# A helical minibinder for a Thiotrichaceae PIN domain

The target is a PIN domain-containing protein from Thiotrichaceae.

Target sequence: MLLDSNILIYASKASPFQDKATEFLCNPEACISAITYLEVLGYHKLGTDEKAAIEAMISRIEMYPISNQIIQMATELRQQKSISLGDAIIAATALHYQQPIVTANVQDFKYLEGIQLINPLEK

Starting binder: NRRIRRLRKEIRELRKKLMRLFKSFVYFLAYLAARSASSDDDDDEEEVEKEREKAIEEFNRKFDKLMKELRKKIRELRRELQ

Modelled complex:
């Protein structure tokens, strides 16, 4: 299952969502896209403690590369729908590796054919 | 089925250990960041950096051990359900 940026952020600090995010992150099937590495660790306001926690966790889970095929799939998705670069890459990665996307932001993906979604905030 | 129930219990306990390990690690990193922020001494910052590196190494070792055991139990459960 492909985790979105918010799962990593919520797990890295105390919050009402930390326990649930940590549950997904400690799942053996957890994975991320390389674009998620950039989105989270590239944030200019990231604290030293948050950065260290996220770096340690990312080193322990599978990270899928942004291959030429992923770029081509993401390109096709963006030609059909108004979606961000990041979401297009995440969706293409999920389709290519047959992974559900773990995101509370289900409206960003729900109209894409073949995408399976897990909302961490729902039962 | 007693074996399936035992495996499910073991998996739950391993997941609890993983979650406690990660939360403790996050809180300790926040503690180190707070200590570094309260100090303007370069020696203190160097000591915090060494503590952080040690904490990361211990976290990685313990996480990898527990995750390996968790994966093993999940495979065993999957086989029992077939």
């Amino acid at each position: 299952m492909l985790l979105d940026s918010n799962i990593l952020i919520y797990a890295s600090k105390a919050s009402p969502f930390q326990d649930k995010a940590t549950e997904f992150l400690c799942n053996p099937e957890a994975c991320i896209s390389a674009i998620t590495y950039l989105e989270v660790l590239g944030y200019h306001k990231l604290g030293t403690d948050e950065k260290a926690a996220i770096e340690a966790m990312i080193s322990r889970i599978e990270m899928y590369p942004i291959s030429n095929q992923i770029i081509q799939m993401a390109t096709e998705l963006r030609q059909q729908k108004s979606i961000s670069l990041g979401d297009a890459i995440i969706a293409a990665t999920a389709l290519h590796y047959q992974q559900p996307i773990v995101t509370a932001n289900v409206q960003d993906f729900k109209y894409l054919e073949g995408i399976q979604l897990i909302n961490p905030l729902e039962k | 089925n007693r074996r399936i129930r035992r495996l499910r219990k073991e998996i739950r306990e391993l997941r609890k250990k993983l979650m406690r390990l990660f939360k403790s690690f996050v809180y300790f990193l926040a503690y180190l960041a707070a200590r570094s922020a309260s100090s303007d001494d370069d020696d203190d910052e160097e000591e915090v950096e060494k503590e952080r590196e040690k904490a990361i190494e211990e976290f990685n070792r313990k996480f990898d051990k527990l995750m390996k055991e968790l994966r093993k139990k999940i495979r065993e459960l999957r086989r029992e359900l077939q």

All structures and binding outcomes here are computed predictions, not experimental measurements.

## Around target R60 and A11

Design 1 mutates D to N at position 64, in the binder's second helix, where D64 packs against target R60 and forms a salt bridge with it. This is expected to reduce affinity sharply. N64 still touches R60 and hydrogen bonds to it, and binder F63 gains contact with target C26. Since the two side chains are nearly the same size, the missing negative charge is the likely cause. The starting binder remains the incumbent.

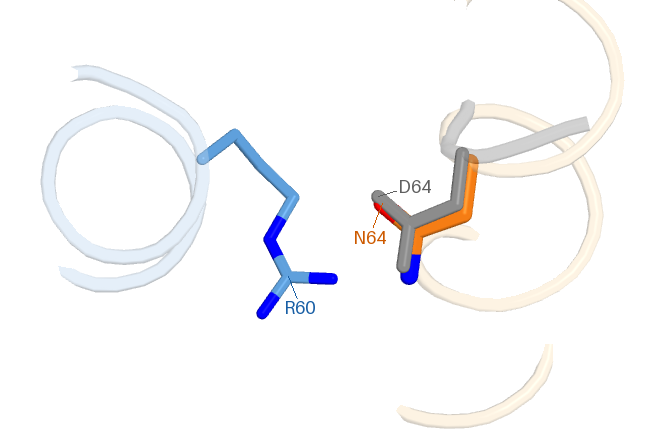
D to N at binder position 64 beside target R60, with the old side chain gray, the new one orange and target residues blue. In every panel, a dashed line is a polar contact in that particular model; the text follows the consensus of the predictions, so the two can differ.

Design 2 mutates F to W at position 22, in the first helix, where F22 rests on target A11, T22 and M57. The change is expected to enhance affinity. W22 keeps those contacts, reaches target L25 and A53, and hydrogen bonds to the backbone of A11. Binder F25 also gains target A53, while binder M67 loses target C26. The larger ring probably fills this mostly nonpolar site better, and its NH supplies a donor that phenylalanine lacks. This design becomes the incumbent.

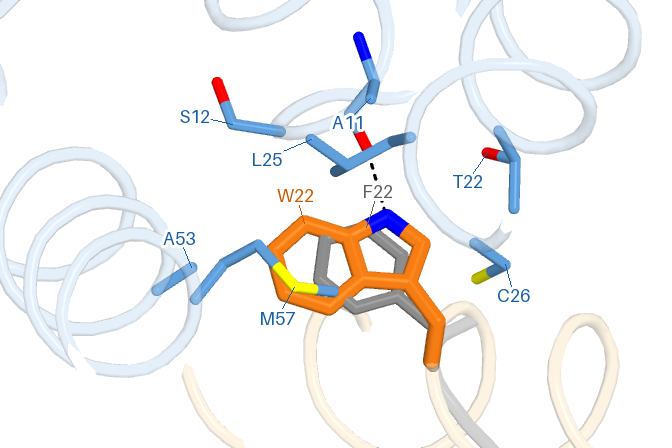
F to W at binder position 22, among target A11, T22, L25, A53 and M57.

## The edge along target E23 to P28

Design 3 changes R to E at position 15, where the first-helix arginine hydrogen bonds to the backbone of target E23. Expected affinity is about the same. E15 makes no lasting contact, which suggests that the hydrogen bond contributes little. The incumbent stays.

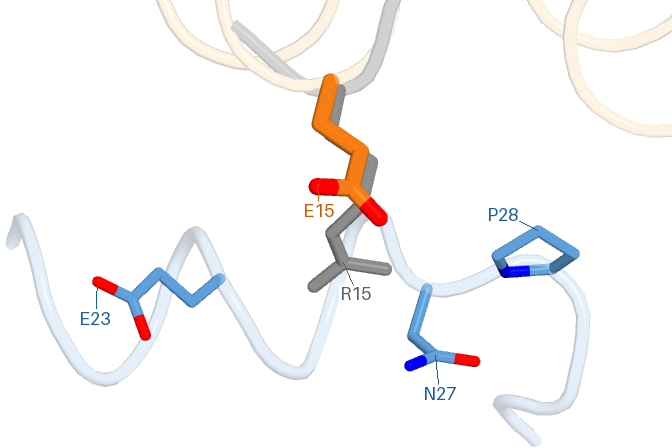
R to E at binder position 15, near target E23, N27 and P28.

In design 4, the mutation is I to F at position 74, a second-helix residue that only grazes target P28. It is expected to reduce affinity and is not kept. F74 does pack on P28, and binder M67 regains target C26, but binder R71 loses both its packing on P28 and its hydrogen bond to that residue's backbone. The ring may displace a more useful interaction than it provides.

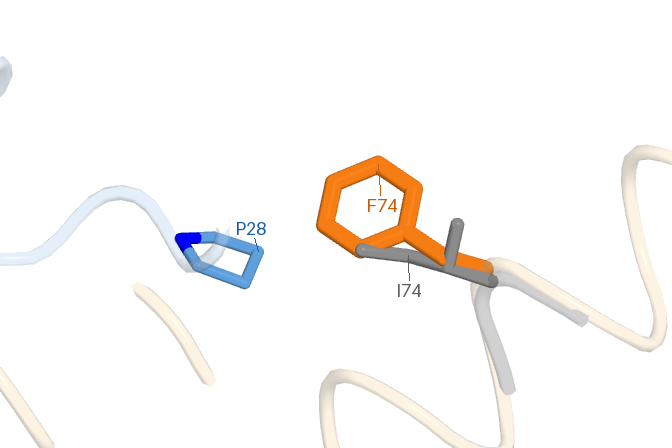
I to F at binder position 74, beside target P28.

Design 5 combines A to G at position 30, D to L at 64, L to K at 70 and I to K at 74. In the incumbent, A30 brushes target D49, D64 pairs with target R60, L70 lies against target P28, and I74 skims it. A large reduction in affinity is expected, and no reliable bound arrangement emerges. Losing the salt bridge and placing lysines by the nonpolar proline could both contribute, but their effects cannot be separated.

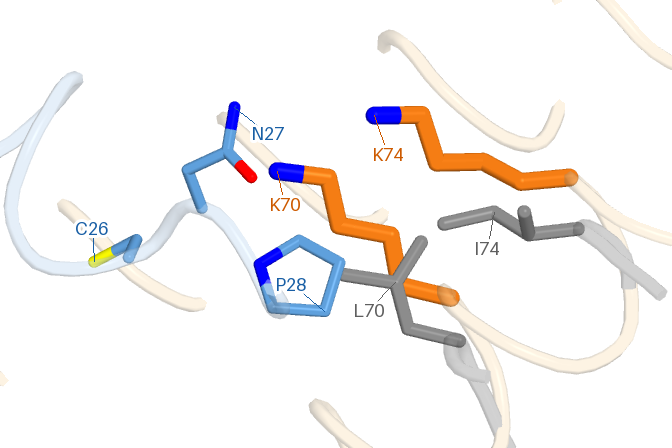
L to K at binder position 70 and I to K at 74, near target C26, N27 and P28.

Design 6 mutates L to G at position 18, K to F at 23, A to L at 30 and R to E at 71. L18 packs on target C26, K23 forms a salt bridge with target D19, A30 lightly contacts target D49, and R71 holds target P28. Together these mutations are expected to reduce affinity greatly, and the binder's placement becomes uncertain. The set removes nonpolar and polar partners at once, and glycine may destabilize the helix, so no single cause stands out.

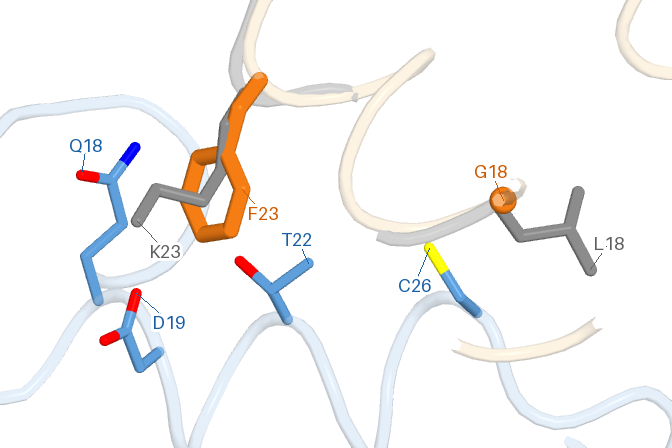
K to F at binder position 23 and L to G at 18, overlaid on the incumbent's pose near target Q18, D19, T22 and C26.

Design 7 makes one mutation, R to S at position 71, where the arginine packs on target P28 and hydrogen bonds to its backbone. Affinity is expected to fall. S71 keeps the packing but loses the bond, probably because it is too short. Binder M19 gains target D19, binder F63 and M67 gain target C26, and binder F25 loses target A53. As in design 4, added packing does not appear to compensate for this hydrogen bond. Design 2 is still the incumbent.

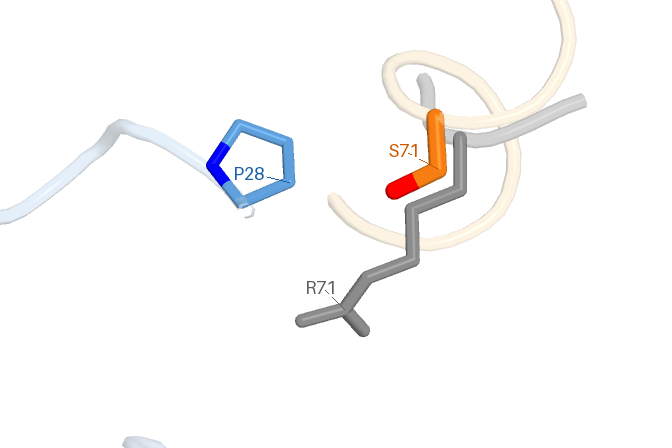
R to S at binder position 71, next to target P28.

## The helix bearing target D49, A52, A53 and A56

Design 8 mutates F to W at position 25, where the first-helix phenylalanine lies across target A53 and A56. The expected result is a steep reduction in affinity. No dependable complex is predicted, so the new contacts are unknown. One possibility is that these alanines let the helices approach too closely to accommodate a larger ring.

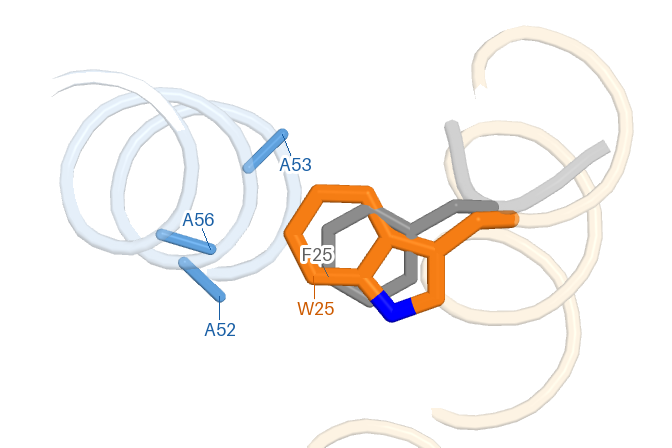
F to W at binder position 25, facing target A52, A53 and A56.

Design 9 changes M to Q at position 19, L to A at 29, A to K at 30 and A to K at 33. M19 touches target T22 and E23, and L29 covers target D49, A52 and A53. A33 sits against D49, which A30 only just reaches. This combination is expected to reduce affinity severely and gives no trustworthy pose. Although lysines might seem suited to D49, their bulk or the loss of the leucine may outweigh any attraction.

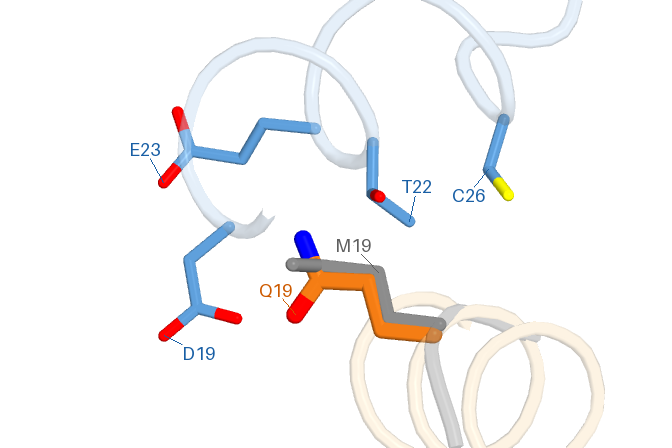
M to Q at binder position 19, overlaid on the incumbent's pose near target D19, T22, E23 and C26.

Design 10 brings together F to L at position 25, V to F at 26, L to A at 29 and R to M at 71. F25 and L29 pack along the target's alanines, V26 meets target S12, and R71 bonds to the backbone of target P28. Much lower affinity is expected, with no well-defined binding mode. Reshaping the first helix's face may spoil the fit, and methionine cannot replace the arginine's hydrogen bond, but neither effect is isolated.

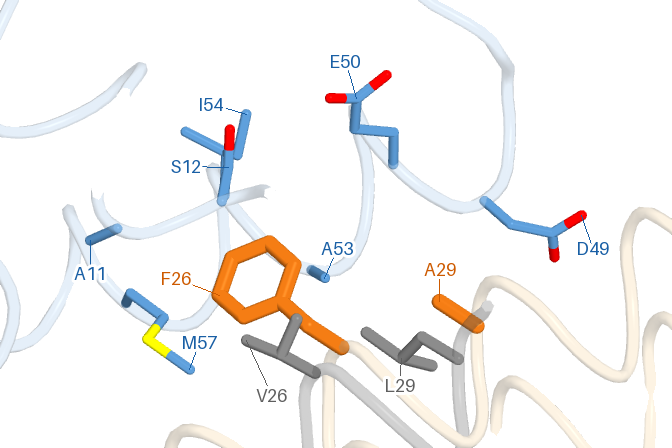
V to F at binder position 26 and L to A at 29, near target A11, S12, D49, A53 and M57.

Design 11 has only L to R at position 29, replacing the leucine that covers target D49, A52 and A53. It is expected to reduce affinity drastically, and the binder finds no convincing placement. Despite the nearby aspartate, this site seems to need nonpolar packing, probably because the alanines offer a buried charge no partner.

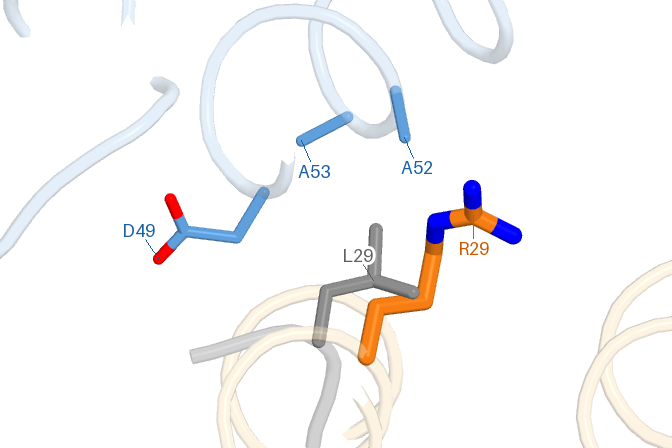
L to R at binder position 29, facing target D49, A52 and A53.

Design 12 mutates M to Q at position 19, W to S at 22, A to R at 30 and A to N at 33. M19 contacts target T22 and E23, W22 fills the site between target A11 and M57, and both alanines lie by target D49. Here too, affinity is expected to drop steeply, and the bound geometry is unresolved. Emptying the tryptophan site is a plausible cause, though the other mutations may share responsibility.

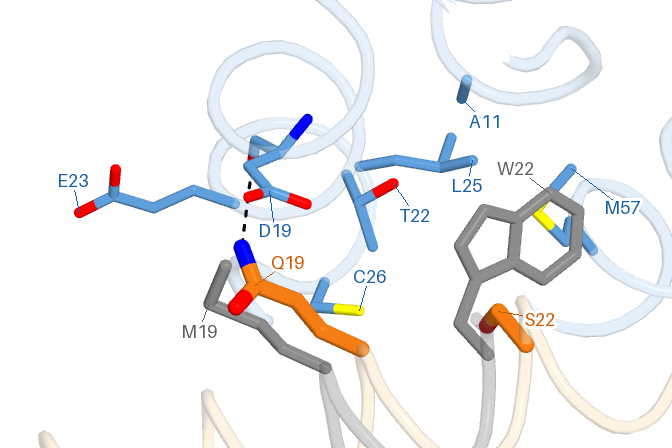
W to S at binder position 22 and M to Q at 19, near target A11, T22, E23, L25 and M57.

Design 13 combines R to I at position 15, L to Q at 29, R to K at 52 and D to L at 64. R15 bonds to the backbone of target E23, L29 covers target D49, A52 and A53, R52 grazes A52, and D64 pairs with target R60. The set is expected to reduce affinity substantially and yields no credible pose. That fits the single mutations at 29 and 64, without showing which loss matters more. Design 2 remains the incumbent.

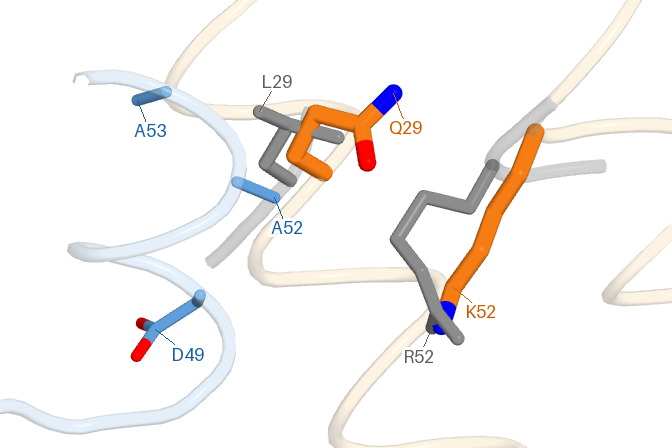
L to Q at binder position 29 and R to K at 52, near target D49, A52 and A53.

## Near target E23, C26 and R60

Design 14 mutates R to Q at position 15, whose arginine bonds to the backbone of target E23. This is expected to leave affinity essentially unchanged. Q15 has no persistent target contact, again suggesting that the bond is dispensable. The mutation is not adopted.

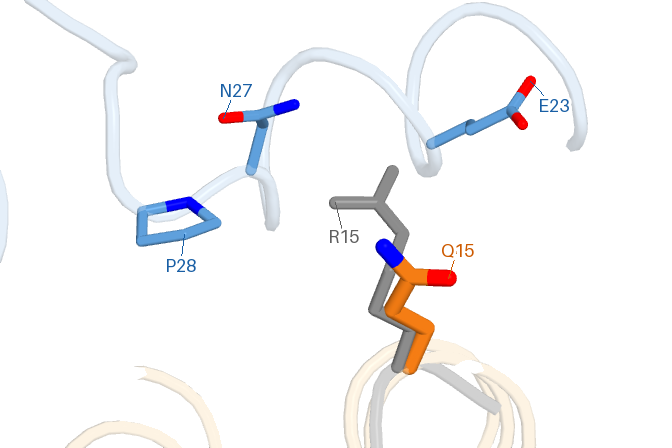
R to Q at binder position 15, near target E23, N27 and P28.

Design 15 replaces the same E23-bonding arginine, with R to L at position 15. No appreciable change in affinity is expected, and the incumbent stands. L15 brushes target C26, binder M19 gains C26, and binder I74 settles against target P28. Acidic, polar and nonpolar replacements all fare alike, so position 15 appears to be peripheral.

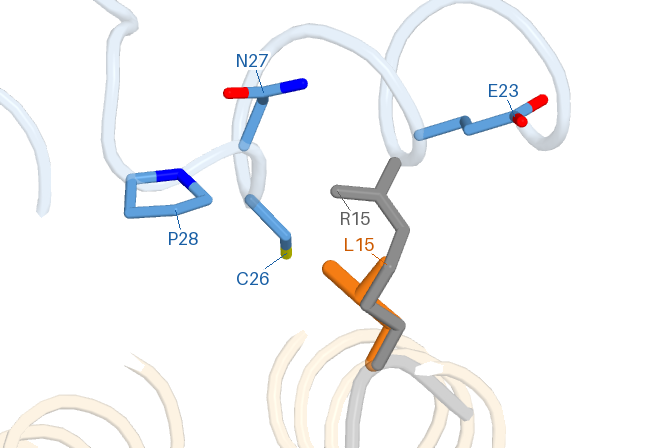
R to L at binder position 15, near target E23, C26, N27 and P28.

Design 16 mutates M to Q at position 19, E to A at 49, K to E at 54 and N to L at 60. M19 packs on target T22 and E23. In the binder's second helix, E49 and K54 have no stable target contacts, while N60 touches and hydrogen bonds to target R60. The combination is expected to enhance affinity and becomes the incumbent.

Q19 keeps its predecessor's contacts and adds target C26. L60 gives up the hydrogen bond but packs on target A56 as well as R60, possibly extending the nonpolar interface. Binder A49 and E54 stay off the target, so any effect they have is probably indirect. No mutation can take the credit alone, but Q19 is evidently tolerated here and need not explain designs 9 and 12.

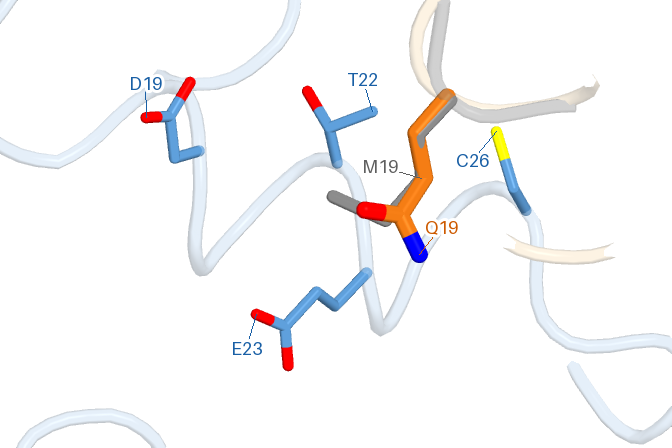
M to Q at binder position 19, beside target D19, T22, E23 and C26.

## The complex and its side chains

Design 16 is the best overall, carrying W22 from design 2 along with Q19, A49, E54 and L60. Its interface is confidently predicted, and its expected affinity is far higher than the starting binder's.

Final binder: NRRIRRLRKEIRELRKKLQRLWKSFVYFLAYLAARSASSDDDDDEEEVAKEREEAIEEFLRKFDKLMKELRKKIRELRRELQ

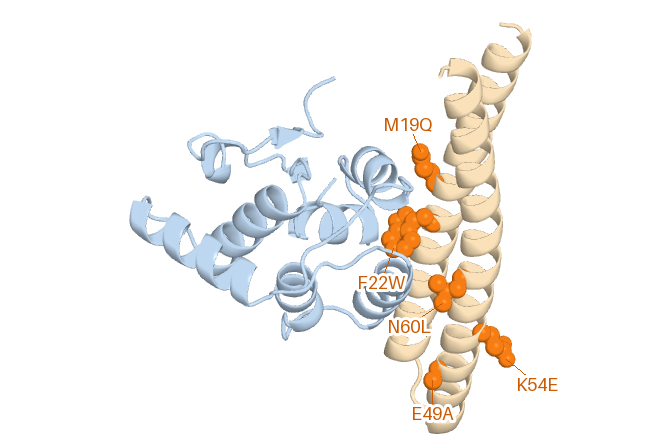
The final complex, with the target pale blue, the binder pale orange and side chains that differ from the start as orange spheres.

The predictions favor a closely fitted nonpolar center. On the binder's first helix, that means tryptophan at 22 to fill the site at target A11 and M57 and donate a backbone hydrogen bond, with phenylalanine at 25 and leucine at 29 over the target's alanines. On the second helix, they favor an acidic residue at 64 for target R60 and a long hydrogen bond donor, arginine, at 71 for the backbone of target P28.

Support is less direct for binder Q19 and L60, the small alanines at 30 and 33, and the salt bridge from binder K23 to target D19, since these are varied only in combinations. Position 15 accepts varied chemistry. The predictions argue against a larger ring at 25, arginine at 29, neutralizing 64, shortening 71, or adding bulk at 74 that disturbs R71.